How can a small helical protein grip a surface crowded with negative charge? The site here, on an (S)-ureidoglycine aminohydrolase cupin domain-containing protein from Micrococcales, mixes carboxylates with a few nonpolar side chains, and any charge buried there must be repaid for the water it loses. All structures and binding outcomes below are computed, not measured.

Target sequence: MSAGGESAADEAAAVTGAGGVTGMQPGSVVHARGASLSHEPVEGWQKVSGEPTTAAHELGAFAGTEFGLWEMSAGSMLDVEADEVFLVIGGTATVEFLEPELPSIDLEPGSIVRLGEGMRTRWTVTGAPLRKLYVVEGGE

Starting binder, 63 residues and the first running best: QKKKKSREELKKELKKLFEEMWRIYREMEKNPDSGESSAELRKEFYRLQQEFLEIRREIRKMQ

Computed backbone of the complex, before any changes:
Amino acid sequence: MSAGGESAADEAAAVTGAGGVTGMQPGSVVHARGASLSHEPVEGWQKVSGEPTTAAHELGAFAGTEFGLWEMSAGSMLDVEADEVFLVIGGTATVEFLEPELPSIDLEPGSIVRLGEGMRTRWTVTGAPLRKLYVVEGGE
Amino acid sequence: QKKKKSREELKKELKKLFEEMWRIYREMEKNPDSGESSAELRKEFYRLQQEFLEIRREIRKMQ
């Protein structure tokens, strides 16, 4: 982990700050499980229970999409979703769909989920942290 | 966008948008399928939602 941990940190720094170029370039790699993410408390309007924190780190853009890593600590929060696909890298959680009302889903590593823009959800993380790779429509 | 806003200013806008979306949503629940006023409420709701998501994306880029 020592070499991998430093490599992951270096890769993240290079992607986000390398001389005015942002985002992963062709040929680069990020090791998603080991990447360090900076958490902040969820906003007051999001908090349902516990003291959850989240982190989001954009890794890059490709073919009209943006992709990156997102993580949530133990607790429950409300969210409004983007049009999105994500893959769970680690952790466990339940997502309840409040609008539209749909059956809740349980997440585990390897889960692939499709979210529609504007879905209102409640996330409850029980096997913290829940980390996902997300892909969303690019900016503009 | 004309002038750059701070991350904290964007967070305040996001909270305000969430609260307004919630207010409109509750109004739509009280008056489902009420014709033109319902259509206008849905239109305003979706406009706010799009702005909300755009601002949240911007905030995440300011890491």

Mutations are always in the binder, and the residues they contact are the target's.

## Round 1

Leu53 rests against target Val80, Ala82 and Glu117; Arg56 pairs with Asp79 and hydrogen-bonds to the Val80 backbone. Does Leu53Ile + Arg56His gain or lose affinity?

Prediction: It loses affinity and is discarded. The model cannot place it reliably. Histidine is shorter than arginine and mostly uncharged, so it may miss Asp79, though isoleucine's branching could also matter.

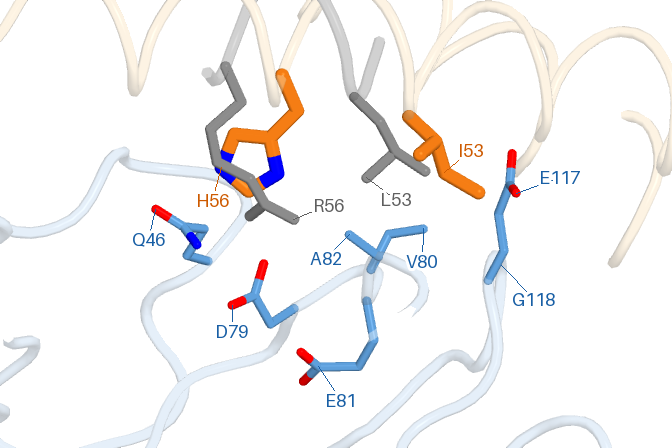
Leu53Ile + Arg56His near target Asp79, Val80 and Ala82, with old side chains gray, new ones orange and target residues blue. Throughout, dashed lines are the polar contacts of just the one model drawn; the discussion ignores those that don't recur across predictions.

## Round 2

Arg7 forms a salt bridge with target Glu40, and Gln49 lies against Gly118. If Arg7Glu + Gln49Glu were the only difference from the running best, would binding remain the same?

Prediction: No, it would decrease. No dependable pose emerges, plausibly because the added carboxylates face an acidic surface.

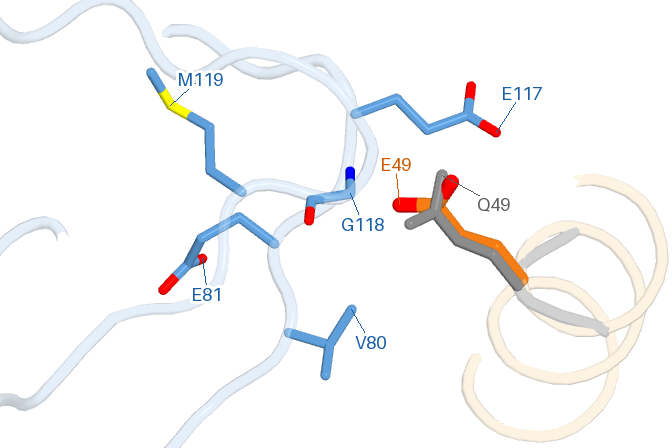
Gln49Glu, overlaid on the earlier pose, near target Glu117 and Gly118.

## Round 3

Met21 grazes target Val80, while the binder's Glu58 has no lasting partner. Could you tell me whether Met21Arg + Glu58Leu improves affinity?

Prediction: Yes, greatly, making this the running best. Arg21 packs against Val80 and hydrogen-bonds to the Gly118 backbone, suggesting that both its hydrocarbon stem and polar tip suit the spot. Binder Phe18 also reaches Leu78, and binder Gln49 bonds to Glu117. Leu58 makes no steady contact, but removing a negative charge may contribute.

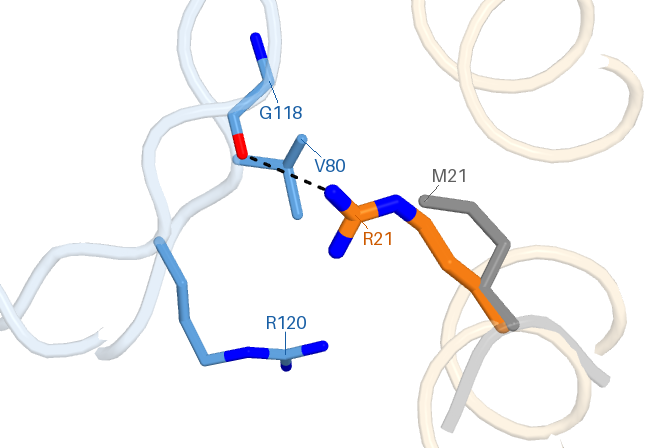
Met21Arg beside target Val80, Gly118 and Arg120.

## Round 4

Lys15 lies on target Trp45, and Leu53 now meets Glu81, Ala82 and Glu117. Does Lys15Tyr + Leu53Asn bind less well than the running best?

Prediction: Yes, far less well. Its placement is uncertain, so contacts cannot explain the loss. Polar asparagine may replace leucine's packing poorly, or tyrosine may crowd Trp45.

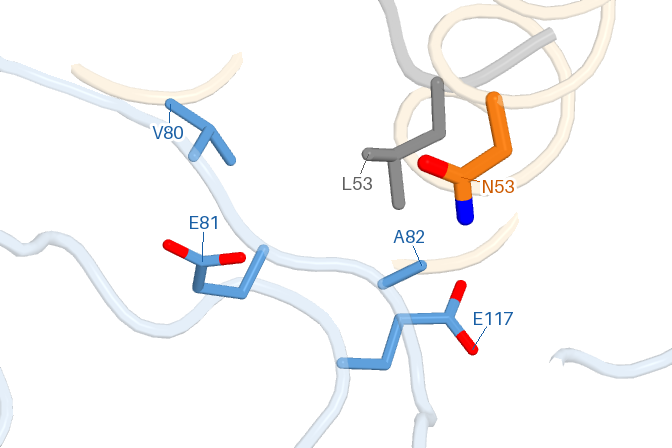
Leu53Asn near target Glu81, Ala82 and Glu117.

## Round 5

Lys15 still leans on target Trp45, and Arg56 holds Asp79 and the Val80 backbone. What is your best estimate: does Lys15Arg + Arg56Ala strengthen, weaken or preserve binding?

Prediction: It weakens binding sharply, leaving no trustworthy pose. Alanine can supply neither of Arg56's polar bonds, making it the likelier cause, although it is not tested alone.

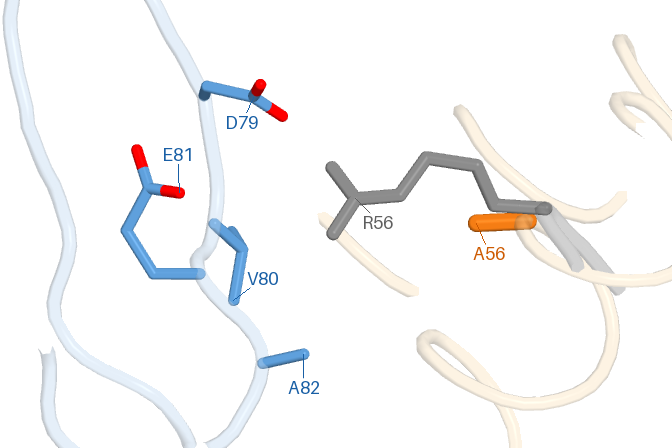
Arg56Ala near target Asp79, Val80 and Glu81.

## Round 6

Phe18 nestles against target Trp45, Leu78 and Val80, and Trp22 against Arg120. Is Phe18Tyr + Trp22Glu affinity-enhancing, affinity-reducing or neutral?

Prediction: Affinity-enhancing, and it becomes the running best. Tyr18 keeps Trp45 and Val80, gives up Leu78 and hydrogen-bonds to Arg120. Glu22 forms a salt bridge with that same arginine. Together, these bonds apparently outweigh Glu22's closeness to the like-charged Glu99.

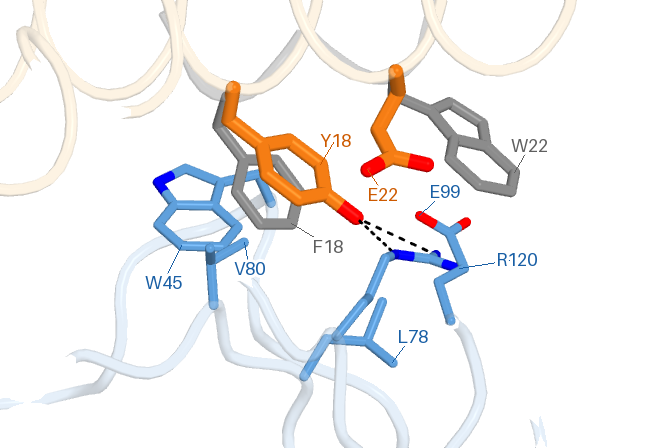
Phe18Tyr + Trp22Glu among target Trp45, Val80, Glu99 and Arg120.

## Round 7

Leu14 packs against target Trp45, while Arg56 engages Asp79 and the Val80 backbone. Tell me whether Leu14Gln + Arg56Lys gains or loses affinity.

Prediction: It gains affinity and takes over as the running best. Gln14 only skims Trp45, but Lys56 keeps arginine's bonds and adds a salt bridge to Glu81. Binder Arg60 also gains bridges to target Glu58 and Glu66 and a hydrogen bond to Tyr134. This richer polar network probably explains the gain, though neither mutation is isolated.

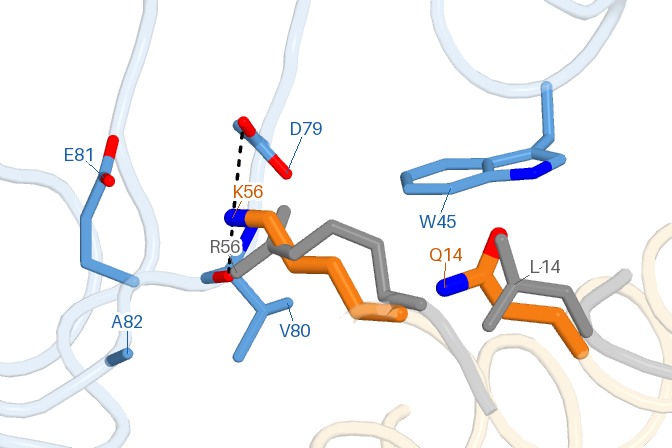
Leu14Gln + Arg56Lys with target Trp45, Asp79, Val80 and Glu81.

## Round 8

Lys15 contacts target Trp45; Ile24 has no steady partner. With Lys15Glu + Ile24Thr, would binding remain the same?

Prediction: Yes, about the same, so the running best stays. Glu15 still lies on Trp45, suggesting that this contact depends more on the side chain's stem than on its charge. Thr24 finds no partner either.

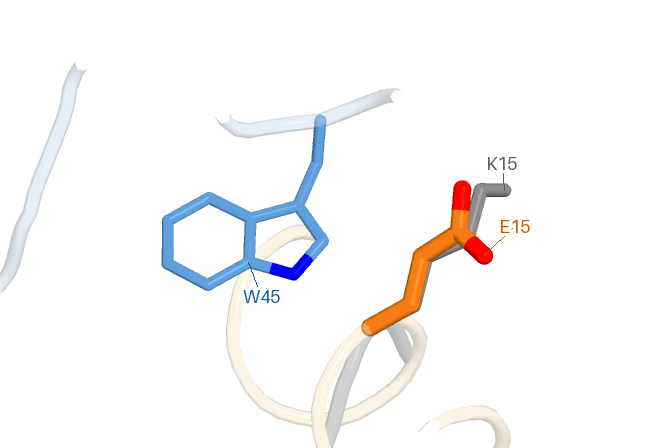
Lys15Glu beside target Trp45.

## Round 9

Gln50 hydrogen-bonds to target Glu117, and Leu53 sits against Ala82 and Glu117. Would you kindly say whether Gln50Tyr + Leu53Arg improves affinity?

Prediction: No, affinity drops, and the running best is retained. Arg53 bridges to Glu117 but leaves Ala82, Tyr50 merely brushes Glu140, and binder Lys56 loses Glu81. The new salt bridge seemingly cannot repay the lost packing and polar bonds.

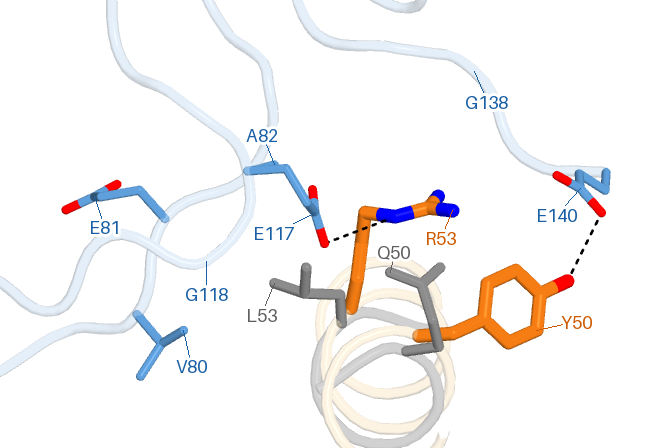
Gln50Tyr + Leu53Arg near target Ala82, Glu117 and Glu140.

## Round 10

Neither Lys2 nor Glu51 keeps contact with the target. Does Lys2Leu + Glu51Lys bind less well than the running best?

Prediction: No, about as well, and it is not adopted. Both replacements also stay clear of the interface. The bond from binder Gln49 to Glu117 disappears at no evident cost.

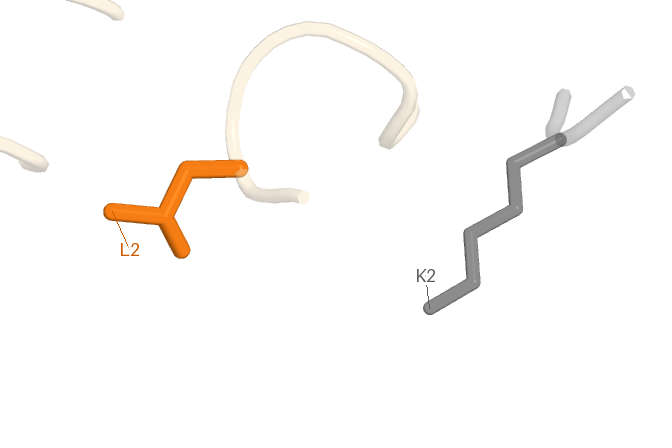
Lys2Leu, with the old binder overlaid on the new pose and no target residue near enough to draw.

## Round 11

Tyr25 rests on target Glu99, while Arg57 only grazes Glu66 and Gly139. By your estimate, does Tyr25Arg + Arg57His strengthen, weaken or preserve binding?

Prediction: It roughly preserves binding, leaving the running best in place. Arg25 packs against Glu99 but approaches the like-charged Arg120, and His57 stays marginal. Binder Tyr18 loses its bond to Arg120, and binder Arg21 loses Val80 and a bridge to Glu99. The contacts do not explain why this costs so little.

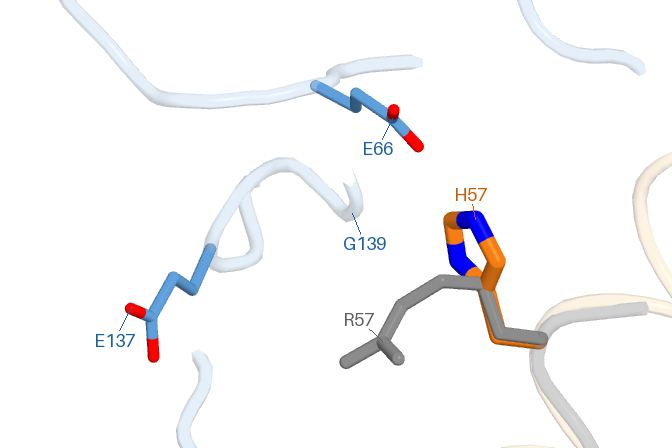
Arg57His near target Glu66, Glu137 and Gly139.

## Round 12

Arg7 pairs with target Glu40, and Arg57 skirts Glu66 and Gly139. How would you classify Arg7Lys + Arg57His: affinity-enhancing, affinity-reducing or neutral?

Prediction: Neutral, so it is set aside. Lys7 keeps the Glu40 bridge, suggesting that either cation serves, and His57 remains peripheral. Binder Gln49 and Gln50 lose their bonds to Glu117, and binder Arg60 its bridge to target Glu58, without clear penalty.

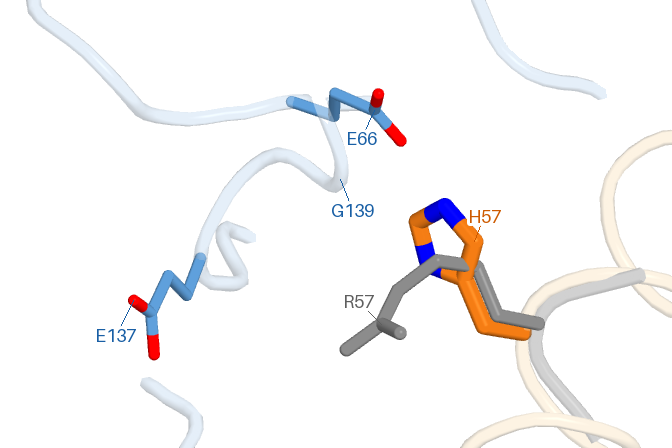
Arg57His alongside target Glu66, Glu137 and Gly139.

## Round 13

Lys4, in the opening loop, has no lasting partner; Lys15 lies on target Trp45. Does Lys4Asn + Lys15Glu gain or lose affinity?

Prediction: Neither to any clear degree, and the running best stands. Asn4 makes no steady contact and Glu15 keeps Trp45, again suggesting that charge matters little here.

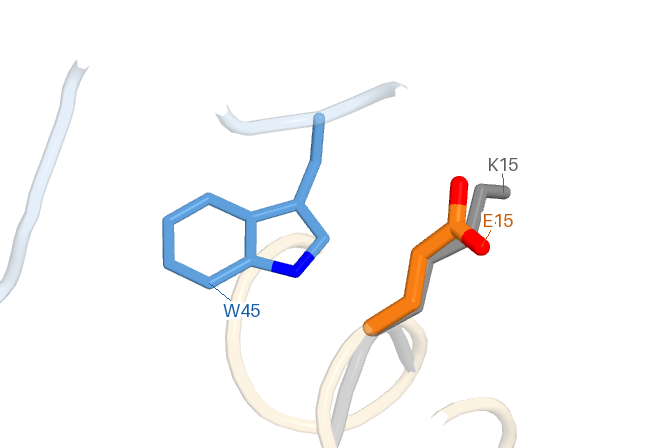
Lys15Glu next to target Trp45.

## Round 14

Glu44 and Leu48, on the second helix, have no steady target partners. If only Glu44Lys + Leu48Ile differed from the running best, would binding remain the same?

Prediction: Yes, essentially, and the pair is not kept. Neither replacement engages the target, which probably explains why even a charge reversal passes unnoticed.

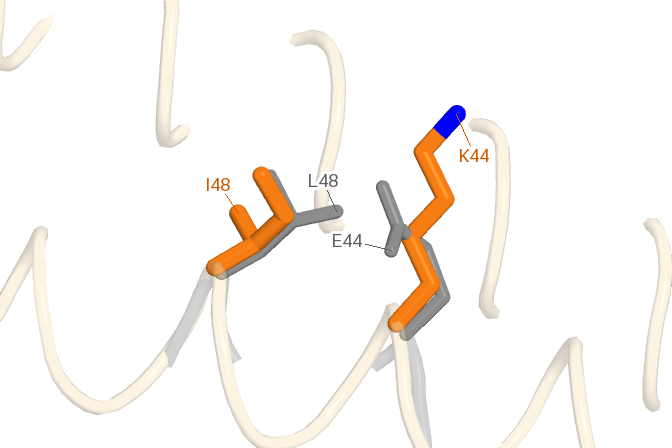
Glu44Lys + Leu48Ile, with no target residue near enough to draw.

## Round 15

Tyr25 packs against target Glu99, and Leu53 against Ala82 and Glu117. May I ask whether Tyr25Ala + Leu53Phe improves affinity?

Prediction: No, affinity drops, and the variant is discarded. Ala25 loses Glu99, while Phe53 spreads onto Val80, Glu81 and Gly118 as well. Binder Tyr18 and Arg21 shed the contacts they shed in round 11, where binding held, so the gap at position 25 or the bulk at 53 seems a likelier cause.

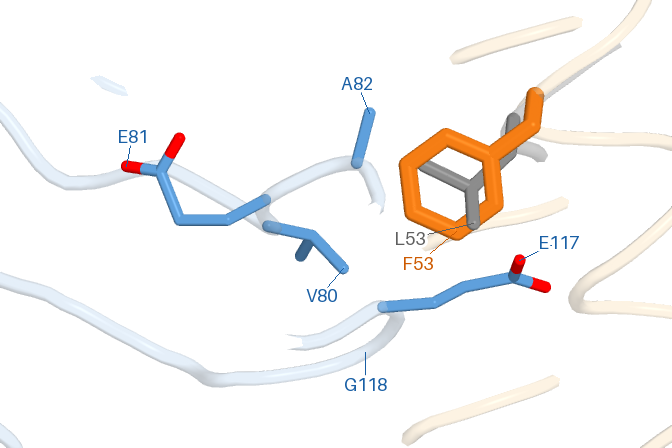
Leu53Phe among target Val80, Glu81, Ala82, Glu117 and Gly118.

## Round 16

Arg7 bridges to target Glu40; Arg21 engages Val80, Glu99 and the Gly118 backbone. Does Arg7Trp + Arg21Asp bind less well than the running best?

Prediction: Yes, far less well. Trp7 only packs against Glu40, and binder Lys11 loses its bridge there too. Asp21 pairs with Arg120 but abandons arginine's partners, while binder Tyr18 loses its Arg120 bond. Removing positive charge from both spots probably suits this acidic surface badly.

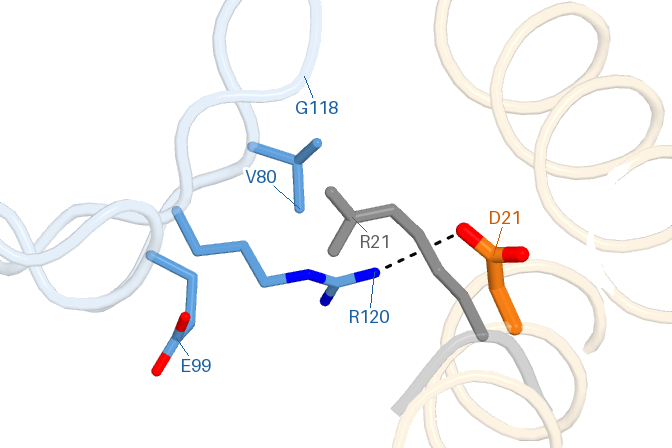
Arg21Asp near target Val80, Glu99, Gly118 and Arg120.

## What does this target want from a binder?

The best design overall comes from round 7. It carries Leu14Gln + Phe18Tyr + Met21Arg + Trp22Glu + Arg56Lys + Glu58Leu and is predicted to bind far better than the start.

Final sequence: QKKKKSREELKKEQKKLYEERERIYREMEKNPDSGESSAELRKEFYRLQQEFLEIKRLIRKMQ

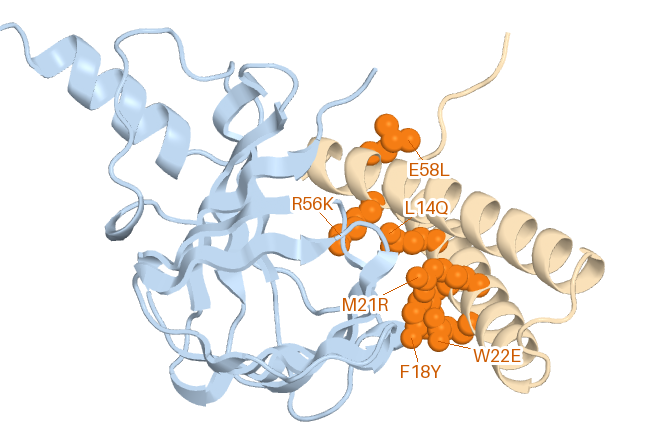
The final complex, with the target pale blue, the binder pale orange and side chains that differ from the start as orange spheres.

The predictions favor an aromatic center surrounded by well-placed charges, though paired mutations leave individual credit uncertain. Binder Tyr18 and Phe52 cover target Trp45 and Val80, while Leu53 fits against Ala82 and Glu117. Long cations meet the target's acids: binder positions 7 and 11 at Glu40, Arg21 at Glu99, Lys56 at Asp79 and Glu81, and Arg60 and Lys61 at Glu58 and Glu66. Target Arg120 welcomes the opposite chemistry, the binder's Glu22 carboxylate and Tyr18 hydroxyl.

Binder position 15 accepts lysine or glutamate, 25 tyrosine or arginine, and 57 arginine or histidine. The predictions argue against removing the positive charge at 7, 21 or 56, and against replacing Leu53, since every variant doing so is expected to bind less well.